Nanobody substitutions against a bacterial dehydratase

The target is 4a-hydroxytetrahydrobiopterin dehydratase from Bacteroidota, possibly a single domain of it: MAGNNRNHLWDHKETRLERTFVLPSFQASLDFVAAVGAIAEACNHHPFIAIDYRTVVLYSTTHDEGNVVTDLDHELAQKIDAAFAAVD

The starting binder is a nanobody of 121 residues: QVQLVESGGGLVQAGGSLRLSCTASGYEYTPSYEAWYRQAPGKERELVAAIFSNGFTFYADSVKGRFTISRDNTKNTVSLQMDSLKPEDTAVYYCNAYRLDRARRKSTDFWGQGTQVTVSS

This is the structural model for those sequences.
Amino acid sequence: MAGNNRNHLWDHKETRLERTFVLPSFQASLDFVAAVGAIAEACNHHPFIAIDYRTVVLYSTTHDEGNVVTDLDHELAQKIDAAFAAVD
Amino acid sequence: QVQLVESGGGLVQAGGSLRLSCTASGYEYTPSYEAWYRQAPGKERELVAAIFSNGFTFYADSVKGRFTISRDNTKNTVSLQMDSLKPEDTAVYYCNAYRLDRARRKSTDFWGQGTQVTVSS
């Protein structure tokens, strides 16, 4: 019965994973996005990133597979979640 | 097959220091991301520090200013220098490496077996 709770903090849409993050300041949002960028480059898999002051919205999908969620999206989300948890 | 071997754990008094090392062995090893995680009893595994192939580093807020991650590319070793240790740093520390296989367009996470760090008051 594995698999149903993978990345449970993300919204699982038909074609993508989504999560909204709230940071304590605009600078914290920028710092978090810098970490997201480093993770994306390390995974060679890049999310949509929107910054609205203290709110960061991320979407992840696999375009090469016809805009579906794949293991690449789950791996990216897992690393992003670990980074967010580490910065309170 | 890549194997990660941690060393440097042990028992230390609060305020002391330890240096953890993680050495990769096996065939060709070119990770894009290496990290140290830790897990205390009854808690979830948490990211402590990461180093990326471009030199960018990331630290958990709880360890900033006290811990330093570094990599020696000639020895395929990533290290975590832990200074000003506190009892709350007590945990099993795991080395993690993420490799992107460009030829197969696949990725793999590798994990060490873990090394115990115990900080006594």

The site is mostly helical. Target residues A34, A35, A38, I39, A42 and C43, together with A82, A83, A86 and V87, offer a nonpolar surface rich in alanine, which the binder covers with F52, F56, F58 and Y98. Nearby, the target's charged D64, E75 and K79 meet the binder's CDR3 loop. Numbering runs sequentially along each chain and follows no antibody scheme.

All structures and binding effects described here are computed, and none is measured. Each mutant is built from and compared with the working design, meaning the best binder so far.

We begin with L100Y in CDR3, where the leucine rests against the target's N44. This mutant is far inferior by the score, so leucine stays. The model cannot place the altered binder reliably, which leaves no contacts to explain the loss. Tyrosine brings both a rigid ring and a hydroxyl, and this comparison does not separate their effects.

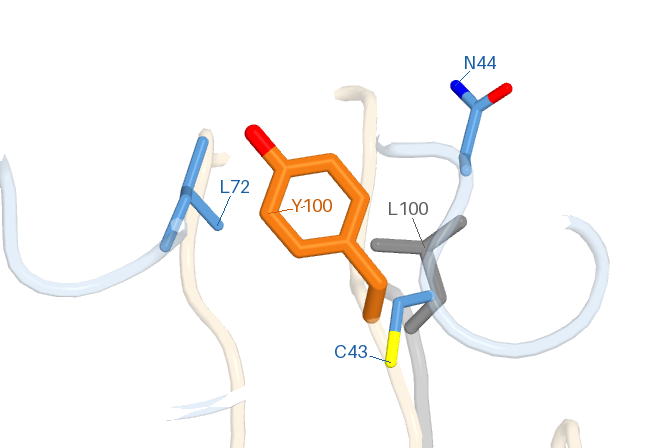
L100Y near target residues C43, N44 and L72, with the old side chain in gray, the new one in orange and the target's residues in blue. Each close-up shows one of several predicted models, with close polar atoms joined by dashes; the text counts only contacts that most of the models share.

L100G removes the same leucine side chain from beside the target's N44. The result is expected to be a stronger binder and becomes the working design. Glycine only grazes target A42, but the binder's Y98 now lies against target E75, and its D109 approaches that glutamate despite their shared negative charge. Perhaps the flexible glycine lets CDR3 settle more comfortably.

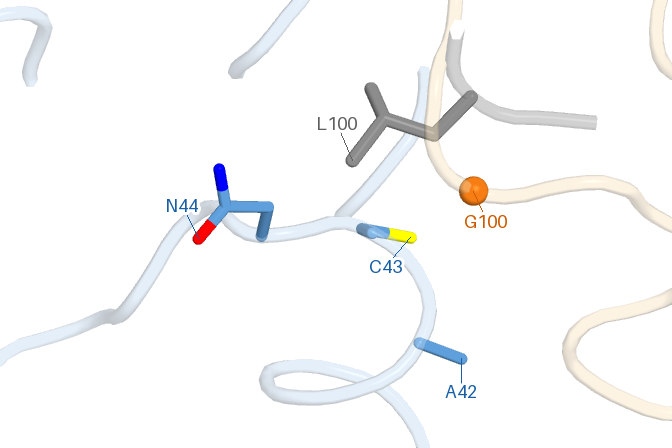
L100G with target residues A42, C43 and N44.

T30S/S32D/E34M/G100F alters CDR1 and CDR3 together. The binder's T30 and E34 have no persistent target partner, while S32 touches target A42 and G100 brushes it. By the score the combination is far inferior, and it is dropped. No dependable complex emerges, and the loss cannot be assigned to any one substitution.

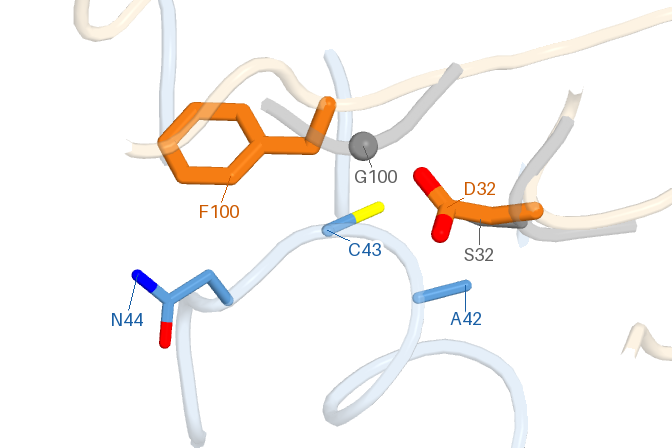
G100F and S32D with target residues A42, C43 and N44.

F56E puts a carboxylate in place of a CDR2 ring that covers the target's A34, A35 and A38. We expect a much weaker binder, and F56 stays. Glutamate keeps only a faint contact with A38, and the binder's Y33 loses both its contact with target A42 and its hydrogen bond to target K79. The likely reason is that alanine methyl groups offer a charged side chain nothing in return for shedding water.

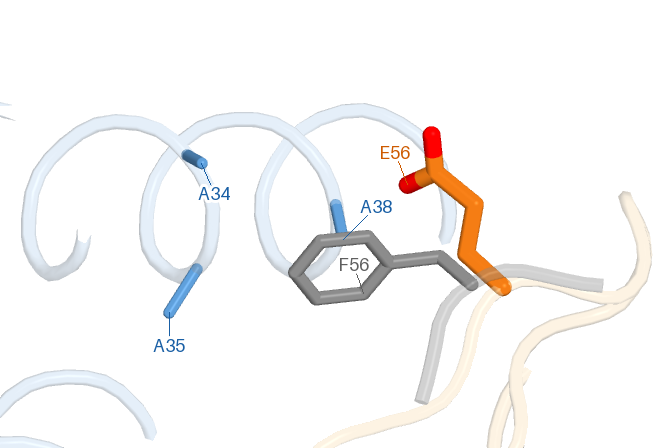
F56E with target residues A34, A35 and A38.

Next comes S32N/Y33R/F52L/R102Y. In the working design, S32, Y33 and F52 converge on the target's A42. Y33 also bonds to target K79, F52 covers target A38 and I39, and R102 just reaches target L72. The mutant is far inferior by the score and is set aside. Its position on the target is uncertain. Losing two aromatic rings around A42 is a plausible cause, though neither change is tested alone.

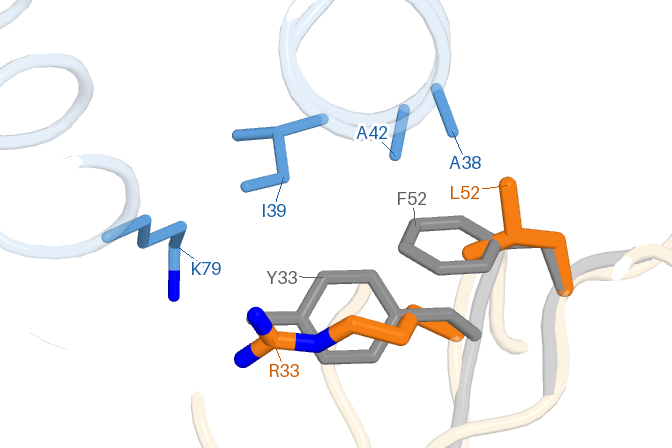
F52L and Y33R with target residues A38, I39, A42 and K79.

Y33L/F56N/G100L/R102P replaces the tyrosine beside target A42 and K79, the ring over target A34, A35 and A38, and two CDR3 residues that make only glancing contacts. A much weaker binder is predicted, so the working design stands. The model finds no convincing way to seat it. Reduced nonpolar coverage could be responsible, as could the constraint that proline places on the loop backbone.

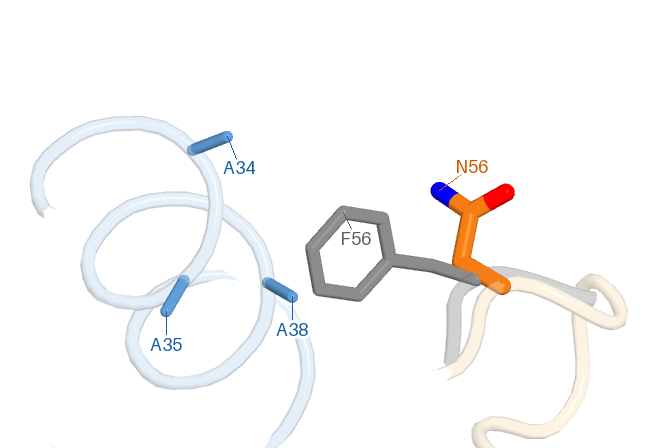
F56N with target residues A34, A35 and A38.

S32G/F52Y/F58S/Y98F reaches across the interface. Besides S32 and F52 at the target's A42, it changes F58, which spans target A35, A83, A86 and V87, and Y98, which hydrogen bonds to target E75. This mutant is far inferior by the score and is not kept. Its modelled placement is unreliable. Serine cannot cover what a phenyl ring covers, and phenylalanine lacks the hydroxyl for the E75 bond, so either loss may contribute.

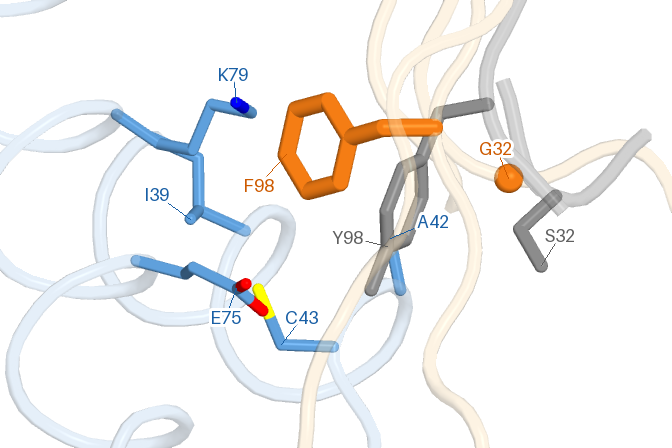
Y98F and S32G with target residues I39, A42, C43, E75 and K79.

R102W exchanges a CDR3 arginine that lightly touches the target's L72 for a broad indole ring. The mutant is expected to be a weaker binder, and arginine remains. Tryptophan does find the target's N44, but the binder's Y98 loses its packing and hydrogen bond with target E75, and D109 moves away from that residue. The new contact seems to come at the price of a more valuable one along the loop.

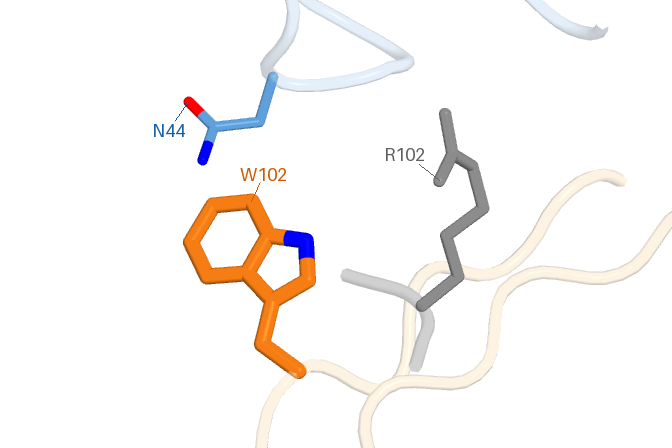
R102W with target residue N44.

In F52W/Y98L/G100R/D109S, the original F52 covers target A38, I39 and A42, Y98 bonds to target E75, G100 skims A42, and D109 forms a salt bridge with target K79. The score puts this mutant far below the working design, which is retained. There is no trustworthy bound structure to inspect. Giving up the polar links to both E75 and K79 may matter, but so may the larger side chains at 52 and 100.

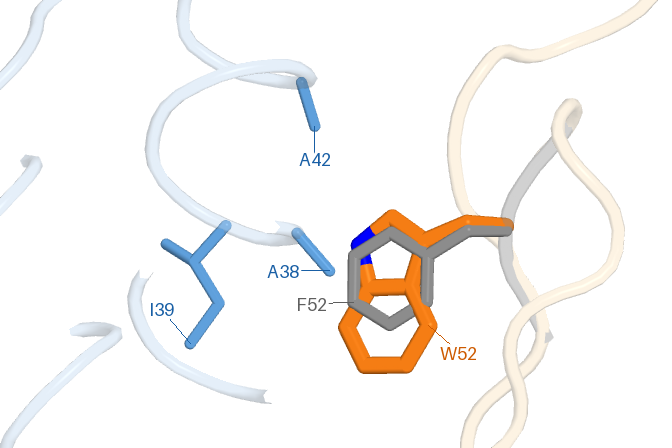
F52W with target residues A38, I39 and A42.

Y98Q changes just the tyrosine that lies against the target's A42, C43, E75 and K79 and hydrogen bonds to E75. The prediction is a much weaker binder, so tyrosine stays. This substitution alone leaves the binding arrangement unresolved. Glutamine can also donate a hydrogen bond, which suggests that the ring's surface and reach are important here.

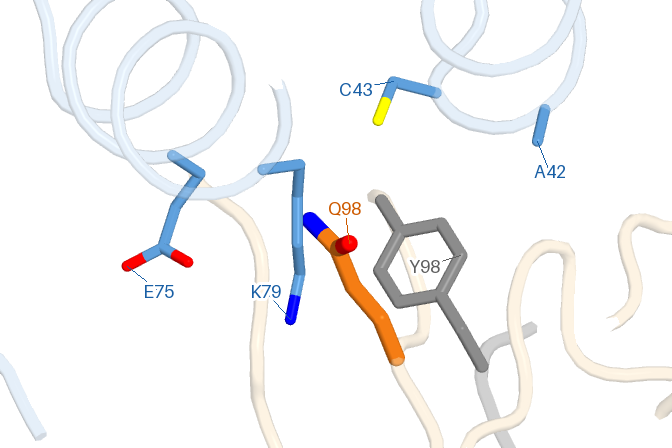
Y98Q with target residues A42, C43, E75 and K79.

R99Y alters the next binder residue, an arginine with no lasting target contact. The two designs are about level by the score, and the working design keeps arginine. Tyrosine finds no regular partner either, so this side chain probably lies outside the interface.

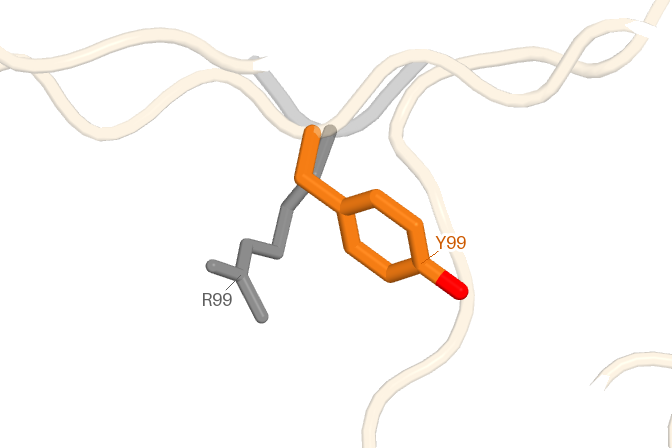
R99Y, with no target residue near enough to be drawn.

F52L/Y98I/G100Y/R104Y puts aliphatic side chains in place of the rings at target I39 and C43. It also adds tyrosines at G100, which grazes target A42, and at R104, which has no consistent partner. The mutant is far inferior by the score and is discarded. The model cannot settle on a complex. Losing Y98 is a reasonable suspect given Y98Q, although the other substitutions may share the blame.

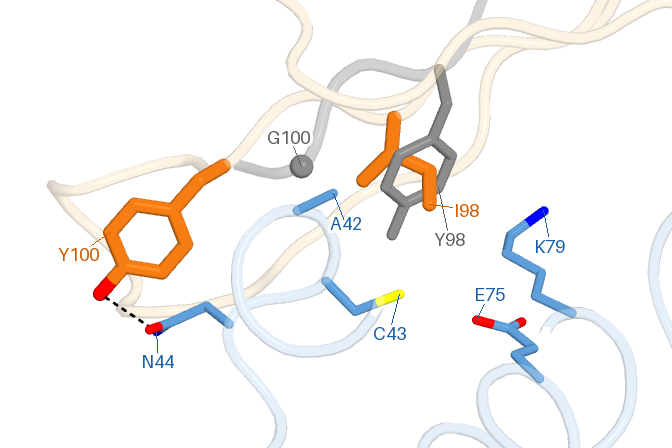
Y98I and G100Y with target residues A42, C43, N44, E75 and K79.

S32W/F56Y/Y98L/R102L changes the serine at target A42, the ring over target A34, A35 and A38, the tyrosine bonded to target E75, and the arginine near target L72. It is expected to bind much more weakly and is not carried forward. No reliable contacts can be read from it. The missing Y98 is again a candidate, and the result says little about the other substitutions individually.

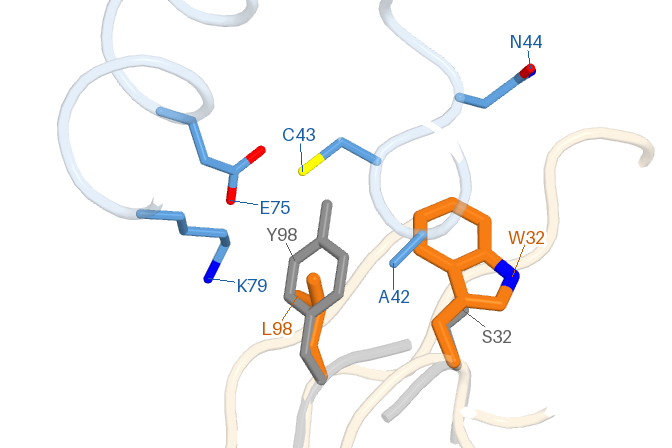
Y98L and S32W with target residues A42, C43, N44, E75 and K79.

Now consider T30E/S32D/F56Y/G100F. The binder's T30 has no stable partner, S32 and, more faintly, G100 touch target A42, and F56 covers target A34, A35 and A38. This mutant is superior by the score, and all four substitutions enter the working design. E30 still has no partner and D32 keeps the A42 contact. Y56 covers the same alanines while adding a hydrogen bond to the backbone of A35, and F100 lies against target C43, N44 and L72.

The new contacts at 56 and 100 are plausible sources of the gain, but neither is isolated. Notice that S32D, F56Y and G100F all appear in earlier, much inferior mutants, so a poor combination does not condemn each member. Position 100 can evidently hold a ring in this setting, which makes size alone an unlikely explanation for L100Y.

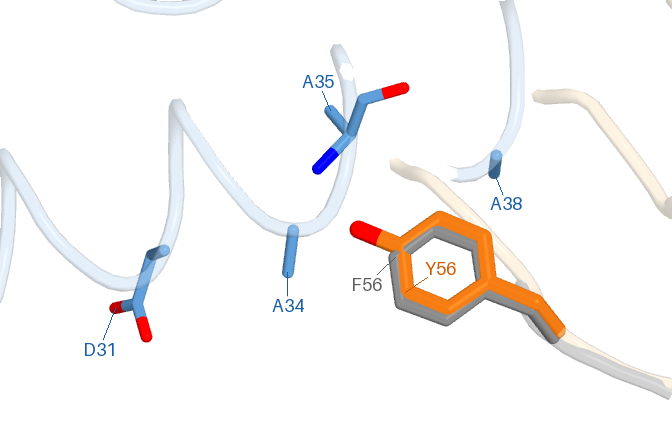
F56Y with target residues D31, A34, A35 and A38.

S107G removes a CDR3 serine that hydrogen bonds to the target's E75. A stronger binder is predicted, and the substitution is kept. Glycine hardly meets E75, and the binder's Y98 loses its contact with target A42. However, the binder's R105 gains a salt bridge to target E65 alongside the one to D64. Added backbone freedom may let the loop reach this acidic pair, outweighing the lost bond.

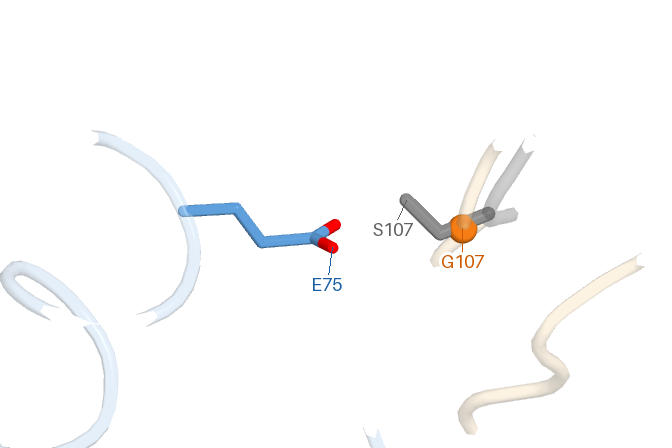
S107G with target residue E75.

G107R replaces that glycine, in slight contact with the target's E75, with a long, positive side chain. By the score it is far inferior, so glycine stays. Arginine forms a salt bridge with E75 and leans on target L72, while the binder's L47 gains contact with target A82. Yet the binder's F100 loses L72, and Y33 loses its A42 contact and its hydrogen bond to target K79. Arginine appears to compete with F100 and shift the binder, at a cost that the charge pair cannot repay.

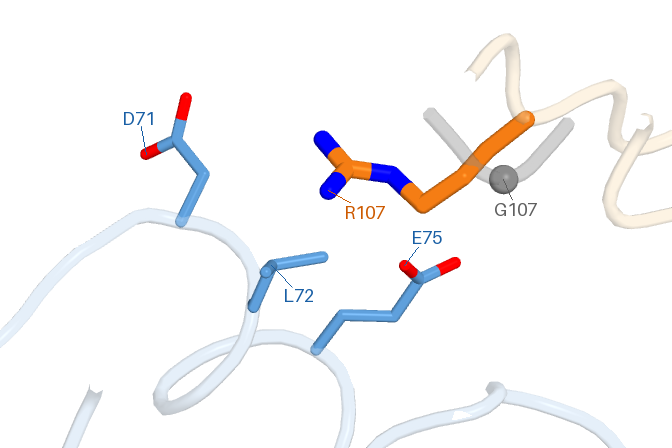
G107R with target residues D71, L72 and E75.

D32S restores the original CDR1 serine where aspartate touches the target's A42. Predicted binding is essentially unchanged, and D32 is retained. Serine makes the same contact, which suggests that S32D contributes little to the gain of the mutant that brought it in.

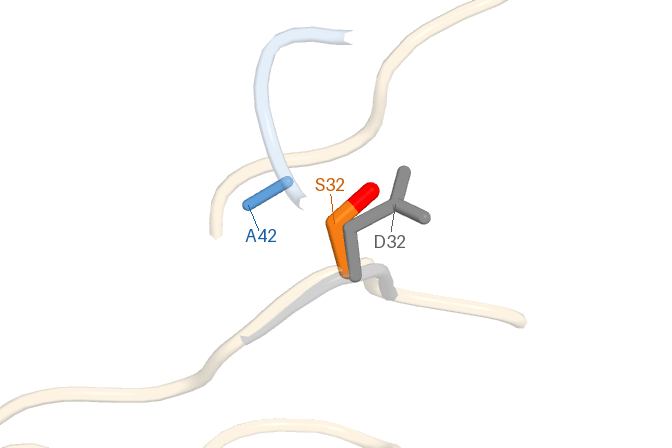
D32S with target residue A42.

The best design overall carries T30E/S32D/F56Y/L100F/S107G relative to the start. It is expected to be a much stronger binder than the starting nanobody, and its interface is modelled with confidence.

Its sequence is: QVQLVESGGGLVQAGGSLRLSCTASGYEYEPDYEAWYRQAPGKERELVAAIFSNGYTFYADSVKGRFTISRDNTKNTVSLQMDSLKPEDTAVYYCNAYRFDRARRKGTDFWGQGTQVTVSS

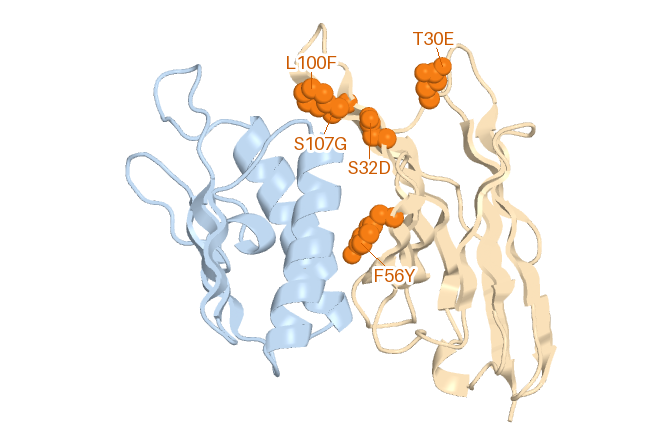
The whole final complex, with the target in pale blue, the binder in pale orange and the side chains that differ from the start as orange spheres.

Against this target, the predictions favor aromatic side chains spread over the alanine-rich helices. The binder's F52 covers target A38, I39 and A42, and F58 spans A35, A83, A86 and V87, although both are changed only in combinations. Binder position 56 suits a ring, with tyrosine adding a bond to the target backbone. Framework residues A60 and D61 extend the interface at target A86 and V87.

Where the surface turns polar, the predictions favor tyrosines that both pack and hydrogen bond: Y33 with target K79, and Y98 with target E75. The binder's D109 pairs with K79, R105 pairs with target D64 and E65, and R102 bonds to target N44. Position 100 does well with glycine or, in the final combination, phenylalanine, and position 107 favors glycine. Serine or aspartate serves about equally at 32, as does arginine or tyrosine at 99.

The predictions argue against glutamate at 56, glutamine at 98, tyrosine at 100, tryptophan at 102 and arginine at 107, and against replacing several interface rings at once. An added contact is unlikely to pay if it breaks the hydrogen bonds made by the binder's Y33 or Y98.